A binder for this site on the HTH marR-type domain-containing protein faces a mixed chemical problem: the surface combines aliphatic helix side chains, charged and polar groups, and a strand whose backbone offers hydrogen bonds. Any polar group that loses its water on binding needs a new partner.

Target sequence: MLGGVRLITPAAQILLALARADSPLSYGEIVEITGLPPATVDLNVKKLLAEGLVERRGRRYVLTAAGRARVESLIAEVVGG

Starting nanobody (VHH): EVQLVESGGGLVQAGESLRLSCAASGSTFNIYPMGWYRQPPGKQREGVAAIIIKGTPKYAESVKGRFAISKANAKNTVYLQMNSLRPEDTAVYYCKVLDIHAIYWGQGTQVTVSS

Predicted starting complex, target first:
């Protein structure tokens, strides 16, 4: 069997970017790190805020505790199996 | 774009050791979660060991104390040291990486442990 690749969702990419950052990220930094179109980032950040997975700190964003738990669950699903 | 190459598999006798390597190449990347899983003959794939973003490495119960995962950050390489091998460890071993865009896995390396 050959190796493979499976893309992850834009929301997951944003969560992962925030989880890996040492500090809160600005909107522009999220766009730069993920490489997602700005409109896609805008839509998904709004969704993540509404879901309580991300919160604002000024003009920057951080994961909430729920957001961190979601990232750990994603990693466990992906790496484990 | 990431490519993963597993190596180090082979045929060994029970009680012996093997060290698997998984080299990630292609795009430059920082430390990502990386792990090993295996598919025994005729069975479902199962997780073996993982290094996650934070915390200590995690292991399947069946391999704790016998296997050790480690990472050489400068080389984007993860290793699996497999000691005290048993016939039930026979499987194709795969490396998996989560980068920011995607999950990648390699072609696998065969490990066969005879009694």
């Amino acid at each position: 069997m050959l190796g493979g690749v499976r893309l992850i969702t834009p929301a997951a990419q944003i969560l992962l970017a925030l989880a890996r950052a040492d500090s809160p990220l600005s909107y522009g930094e999220i766009v730069e790190i993920t490489g997602l179109p700005p409109a896609t980032v805008d839509l998904n950040v709004k969704k993540l805020l509404a879901e309580g997975l991300v919160e604002r700190r000024g003009r920057r964003y951080v994961l909430t505790a729920a957001g961190r738990a979601r990232v750990e669950s994603l990693i466990a699903e992906v790496v484990g199996g | 774009e990431v490519q993963l190459v597993e190596s180090g598999g082979g045929l060994v006798q029970a009680g012996e050791s093997l060290r698997l390597s998984c080299a990630a190449s292609g795009s430059t990347f920082n430390i990502y979660p990386m792990g090993w899983y295996r598919q025994p003959p005729g069975k479902q794939r199962e997780g073996v060991a993982a290094i996650i973003i934070k915390g200590t490495p995690k292991y399947a119960e069946s391999v704790k104390g016998r296997f050790a995962i480690s990472k050489a950050n400068a080389k984007n390489t993860v290793y699996l040291q497999m000691n005290s091998l048993r016939p039930e460890d026979t499987a194709v071993y795969y490396c998996k990486v989560l980068d920011i865009h995607a999950i990648y896995w390699g072609q696998g390396t065969q490990v066969t442990v005879s009694s």

All structures and outcomes here are computed predictions rather than measurements, and real binding may differ. Numbering is sequential along each chain, with no antibody scheme, and residues belong to the binder unless marked as the target's.

At the start, CDR3 and framework Trp105 pair with the target backbone at Gly4, Arg6 and Ile8, while all three CDRs touch the target's helices. Each trial modifies, and is compared with, the best design so far.

## Trial 1: positions 101 and 102

The pair p.His101Asn/p.Ala102Asp is predicted to destabilize the complex severely. In CDR3, His101 originally hydrogen-bonds to target Gln13 and the backbone of target Ile8 and Thr34, while Ala102 rests on target Leu7. The variant cannot be placed reliably. Asparagine may fall short of histidine's partners, and aspartate may suit a leucine neighbour poorly.

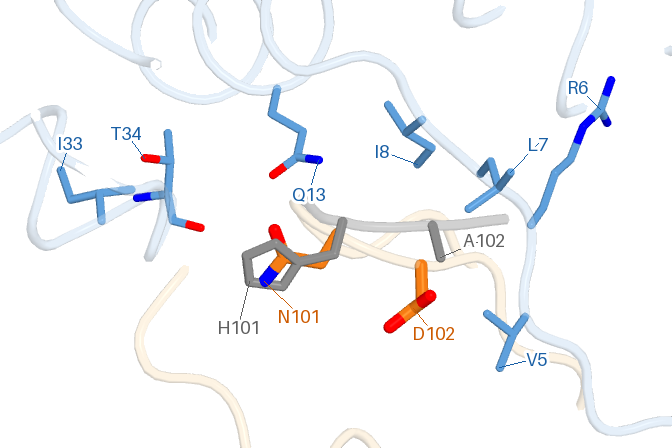
Close-up of p.His101Asn/p.Ala102Asp, with old side chains gray, new ones orange, and target residues, including Leu7, Gln13 and Thr34, blue. The close-ups each come from a single predicted structure, whose polar contacts are dashed; the discussion ignores those that don't recur across predictions.

## Trial 2: positions 35 and 50

With p.Gly35Asp/p.Ala50Arg, predicted binding is greatly reduced. Gly35 in CDR1 grazes target Val79, and Ala50 in CDR2 sits against it. No dependable binding geometry emerges after the change, plausibly because two larger, charged side chains crowd a nonpolar contact.

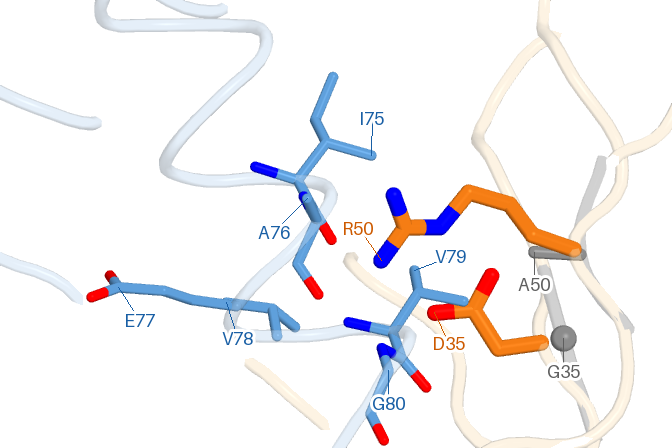
The p.Gly35Asp/p.Ala50Arg variant laid onto the earlier pose, near target Ile75, Val78 and Val79.

## Trial 3: positions 34 and 102

The p.Met34Tyr/p.Ala102Glu variant underperforms badly in silico. Beforehand, CDR1 Met34 only brushes target Val79 and Ala102 contacts target Leu7; afterwards, the arrangement is too uncertain to assign contacts. An acid beside that leucine is again suspect, although the bulky tyrosine could also disturb the nanobody itself.

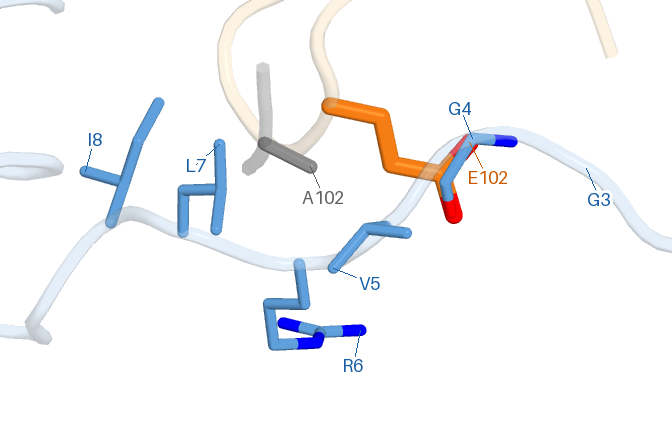
The p.Ala102Glu substitution beside target Arg6, Leu7 and Ile8.

## Trial 4: positions 34 and 35

Introducing p.Met34Asn/p.Gly35Tyr is predicted to weaken binding. Both original residues lie just within reach of target Val79. Tyr35 now covers target Ile75, Val78 and Val79, Asn34 makes no lasting contact, and Lys54 gains a hydrogen bond to the backbone of target Ala21. However, Ile52 leaves target Ile75. That loss, or replacing a normally buried methionine, may outweigh the added packing.

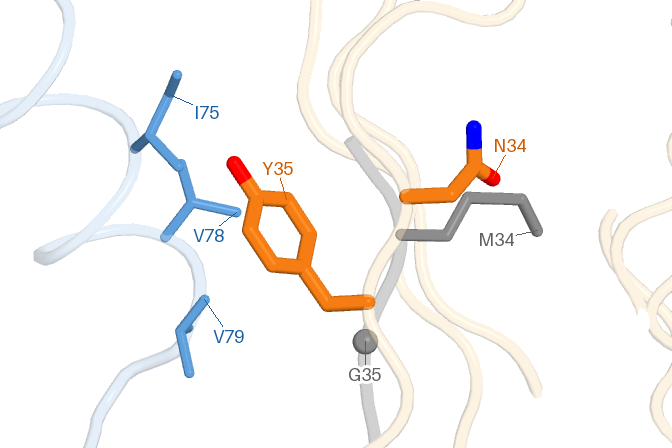
The p.Met34Asn/p.Gly35Tyr substitutions with target Ile75, Val78 and Val79.

## Trial 5: positions 35 and 98

The combination p.Gly35Asp/p.Leu98Gly is computed to be highly unfavorable, and the starting design remains the best so far. Leu98 in CDR3 bridges target Ile8, Leu16 and Val78. Glycine removes that side chain, while Asp35 brings charge to a position near target Val79. Either could explain why the variant finds no convincing placement.

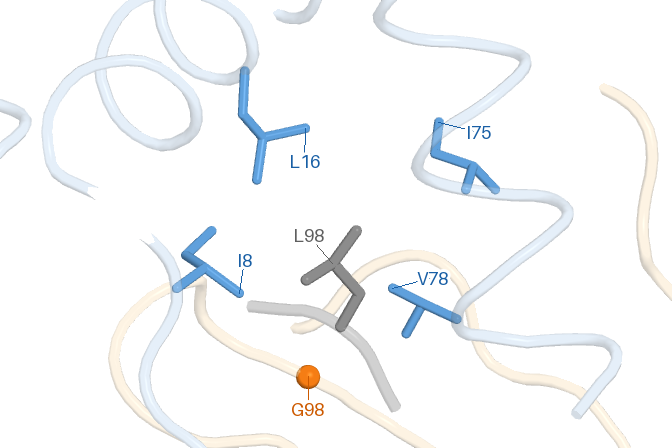
The p.Leu98Gly substitution, with the variant laid onto the earlier pose, near target Ile8, Leu16 and Val78.

## Trial 6: positions 33 and 56

With p.Pro33Leu/p.Thr56Gly, predicted binding is improved, and both substitutions are carried forward. In CDR1, Pro33 touches target Ile75, whereas Leu33 reaches target Val78 and Val79. Tyr32 gains target Leu16 and Ile100 gains target Thr34, though Ile53 loses target Ile75. Leucine's reach plausibly suits this aliphatic patch. CDR2 position 56 has no persistent contact in either form, but could contribute indirectly.

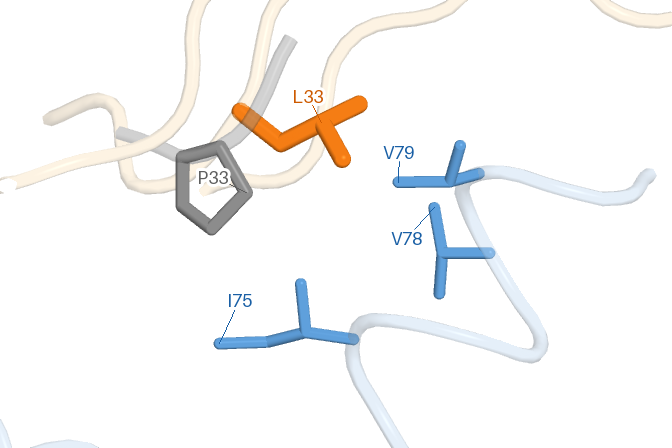
The p.Pro33Leu substitution facing target Ile75, Val78 and Val79.

## Trial 7: positions 29 and 100

The pair p.Phe29Ser/p.Ile100Val is predicted to stabilize the complex and is kept. CDR1 Phe29 has no regular partner, but the Ser29 backbone hydrogen-bonds to target Arg20. In CDR3, Val100 retains isoleucine's contacts with target Gln13, Ala17, Ile33 and Thr34 and adds target Leu16. Tyr32 gains target Ala19 and Ile75, and His101 bonds to the backbone of target Ile33. Smaller side chains may let both loops settle closer.

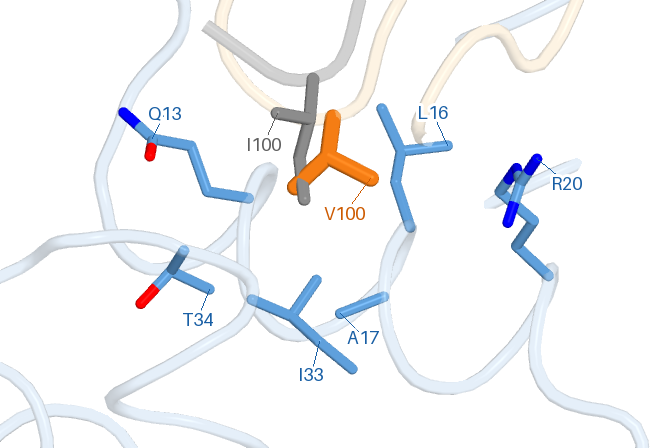
The p.Ile100Val substitution among target Gln13, Leu16, Ala17, Ile33 and Thr34.

## Trial 8: positions 31 and 100

Introducing p.Ile31Tyr/p.Val100Glu is predicted to weaken binding sharply. Tyr31 lacks the backbone hydrogen bond that CDR1 Ile31 makes to target Arg20, and the Ser29 bond disappears too. Glu100 gives up valine's packing and only skims target Ile8 and Gln13, probably because a carboxylate is costly to bury in that largely nonpolar niche.

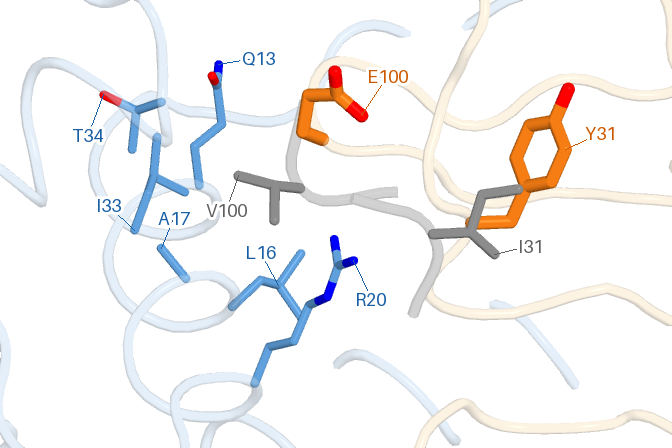
The p.Ile31Tyr/p.Val100Glu substitutions with target Gln13, Leu16, Ala17 and Arg20.

## Trial 9: positions 33 and 103

The p.Leu33Ile/p.Ile103Ala variant underperforms by a wide margin in silico. Leu33, by now only lightly touching target Ile75, Val78 and Val79, gives way to an isoleucine seated on target Ile75. In CDR3, Ala103 keeps the backbone pairing with target Arg6 but loses target Ile8 and Val78, and Trp105 loses its packing against target Val5 and Arg6. This suggests that strand pairing needs hydrophobic support.

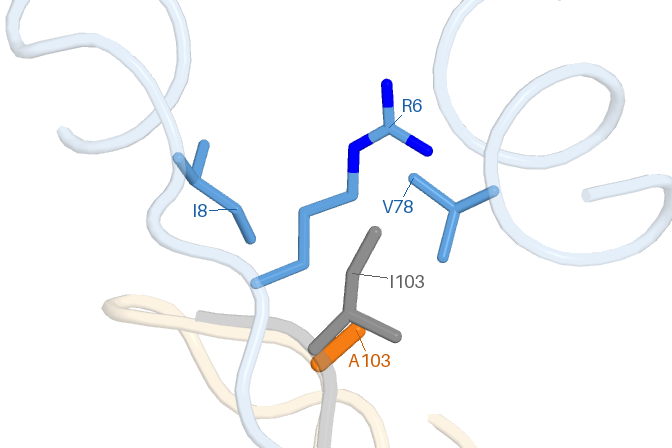
The p.Ile103Ala substitution beside target Arg6, Ile8 and Val78.

## Trial 10: positions 32 and 100

The combination p.Tyr32Phe/p.Val100His is computed to be unfavorable. In CDR1, Phe32 preserves tyrosine's contacts with target Leu16, Ala19, Arg20 and Ile75. His100 loses valine's contacts with target Gln13 and Thr34, and His101 trades its bond to the backbone of target Ile33 for one to target Gln13. The larger, polar imidazole seems the likelier cause, although it is not tested alone.

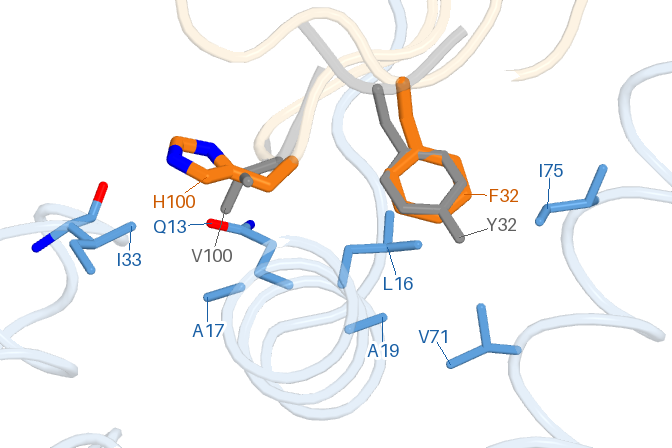
The p.Tyr32Phe/p.Val100His substitutions with target Gln13, Leu16, Ala17, Ile33 and Ile75.

## Trial 11: positions 32 and 50

With p.Tyr32Glu/p.Ala50Tyr, predicted binding is reduced. Glu32 holds target Leu16 and Arg20 but loses target Ala19 and Ile75, nonpolar partners that presumably suit an acid poorly. Tyr50 contacts target Val79, as alanine does. Lys96 gains a hydrogen bond to the target backbone at Gly81, while Lys54 loses one at target Arg20.

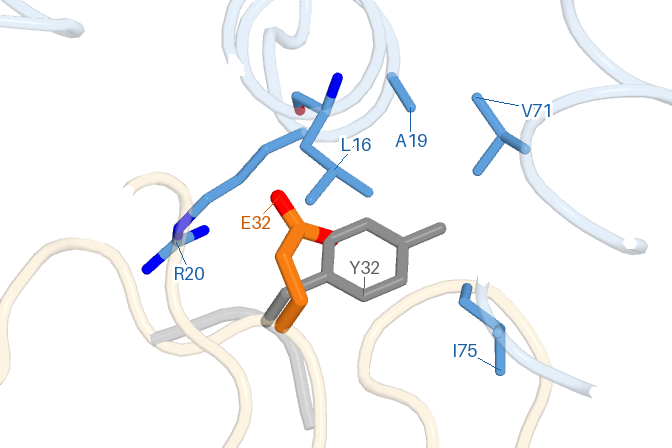
The p.Tyr32Glu substitution near target Leu16, Ala19, Arg20 and Ile75.

## Trial 12: positions 99 and 104

The pair p.Asp99Tyr/p.Tyr104Arg is predicted to destabilize the complex. Contacts at these CDR3 positions do not explain it: Tyr99 still grazes target Ile8 and Leu16, and Arg104 still lies on target Val5. Nearby, Val100 loses target Leu16 and His101 loses its bonds to the backbone of target Ile33 and Thr34, suggesting a shifted loop.

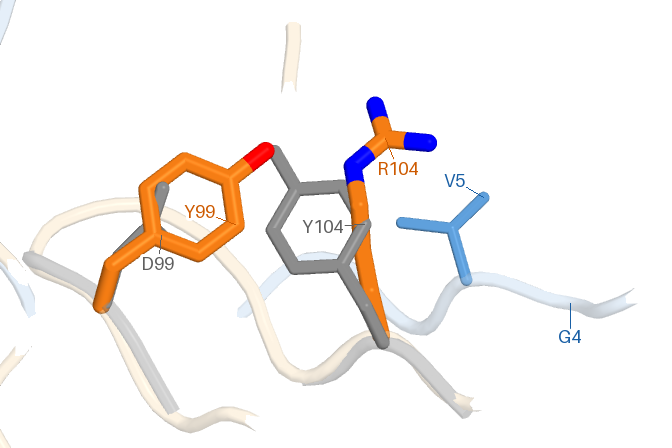
The p.Asp99Tyr/p.Tyr104Arg substitutions with target Gly4 and Val5.

## Trial 13: positions 30 and 33

The p.Asn30Tyr/p.Leu33Ile variant underperforms in silico. Glancing CDR1 contacts become firmer, with Tyr30 against target Arg20 and binder Ile33 against target Ile75, Val78 and Val79. Yet Ser29 and Ile31 lose their backbone bonds to target Arg20, and Tyr32 leaves target Ala19. The extra packing apparently cannot make up for these losses.

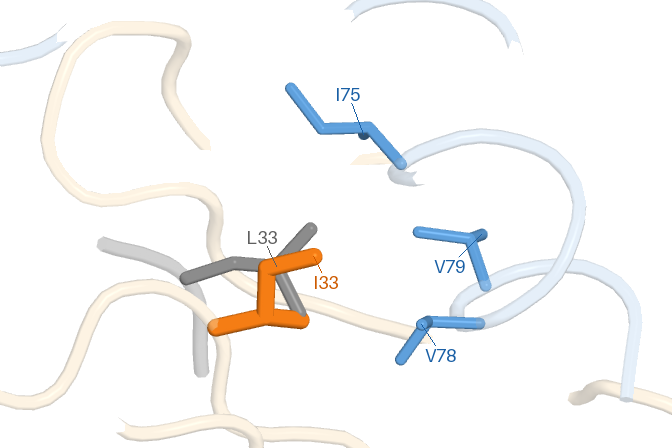
The p.Leu33Ile substitution facing target Ile75, Val78 and Val79.

## Trial 14: positions 30 and 103

Introducing p.Asn30Ser/p.Ile103Glu is predicted to weaken binding. Ser30, like asparagine, hardly reaches target Arg20. Glu103 keeps the backbone pairing and adds a salt bridge to target Arg6, but abandons target Ile8 and Val78; Leu98 also loses that valine. The ion pair seems a poor exchange for nonpolar packing.

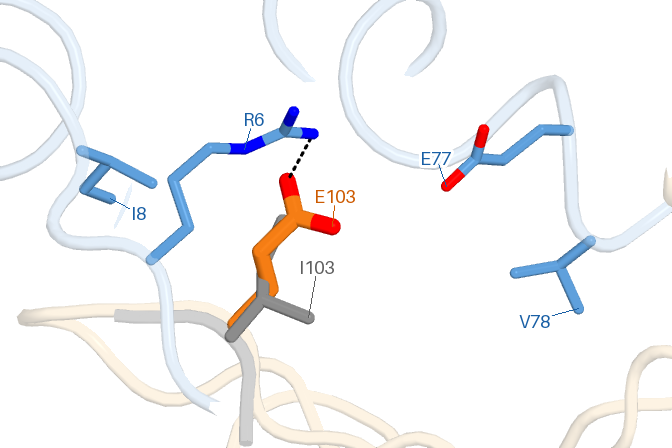
The p.Ile103Glu substitution with target Arg6, Ile8, Glu77 and Val78.

## Trial 15: positions 32 and 103

The combination p.Tyr32Asp/p.Ile103Val is computed to be unfavorable. Asp32 exchanges tyrosine's broad packing for a salt bridge to target Arg20, which also gains a hydrogen bond from Asn30. The shorter Val103 retains the backbone pairing and target Val78 but misses target Ile8. Lost hydrophobic contact at either position may be responsible.

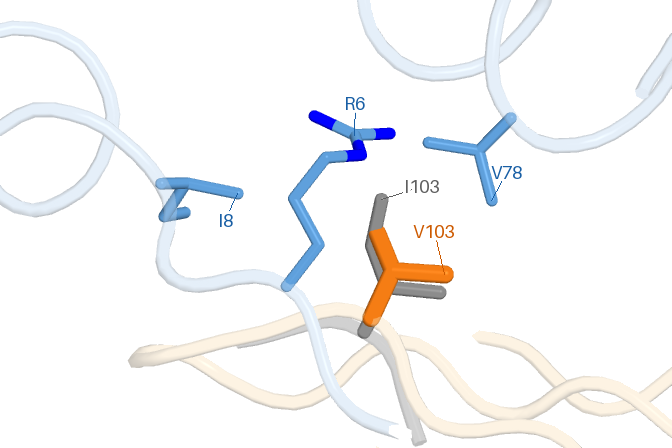
The p.Ile103Val substitution beside target Arg6, Ile8 and Val78.

## Trial 16: positions 32 and 57

The p.Tyr32Val/p.Pro57Ala variant outperforms the best design so far in silico and replaces it. Val32 keeps target Leu16 and Ile75 while giving up target Ala19 and Arg20, and Leu33 settles onto target Val78. Neither residue at CDR2 position 57 engages the target consistently. A compact hydrophobe may fit better, though removing proline could also relax the backbone.

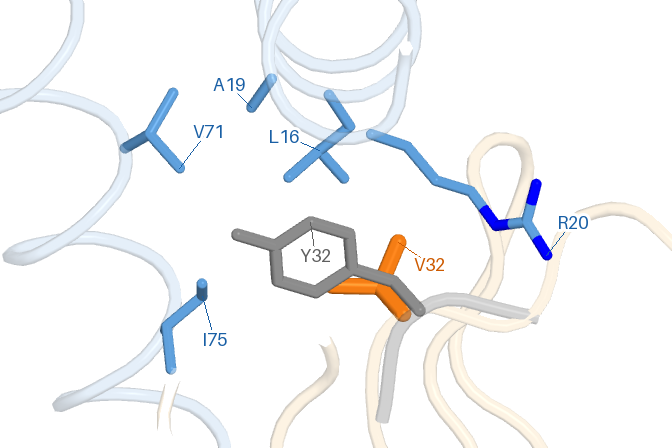
The p.Tyr32Val substitution near target Leu16, Ala19, Arg20 and Ile75.

## The resulting design

The overall best is the trial 16 design, which carries p.Phe29Ser/p.Tyr32Val/p.Pro33Leu/p.Thr56Gly/p.Pro57Ala/p.Ile100Val. Its predicted binding is greatly improved over the start, and its interface is modelled with confidence.

Final sequence: EVQLVESGGGLVQAGESLRLSCAASGSTSNIVLMGWYRQPPGKQREGVAAIIIKGGAKYAESVKGRFAISKANAKNTVYLQMNSLRPEDTAVYYCKVLDVHAIYWGQGTQVTVSS

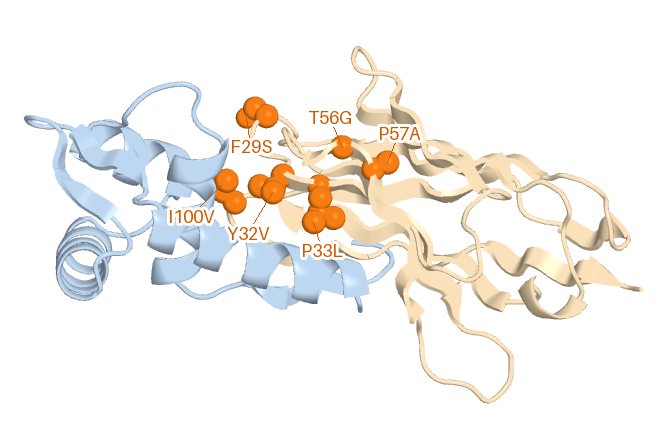
The final complex, with the target pale blue, the binder pale orange and side chains that differ from the start as orange spheres.

Because the substitutions come in pairs, preferences at single positions are inferences. The predictions favor backbone pairing from His101, Ile103 and Trp105 to the target's strand region, supported by nonpolar side chains: Leu98 and a full-sized Ile103 against target Val78, Ala102 on target Leu7, and Tyr104 on target Val5. On the helices they favor aliphatic Val32, Leu33, Ile52 and Val100, with small residues at 35 and 50. Polar anchors come from the Ser29 and Ile31 backbones to target Arg20, from His101 to target Thr34, and from Lys54 to target Asp22 and the adjacent backbone.

The predictions disfavor acids at binder positions 32, 35, 100, 102 and 103, even where a salt bridge forms. They also argue against trimming Leu98 or Ile103, and against adding CDR1 bulk that costs the backbone hydrogen bonds to target Arg20.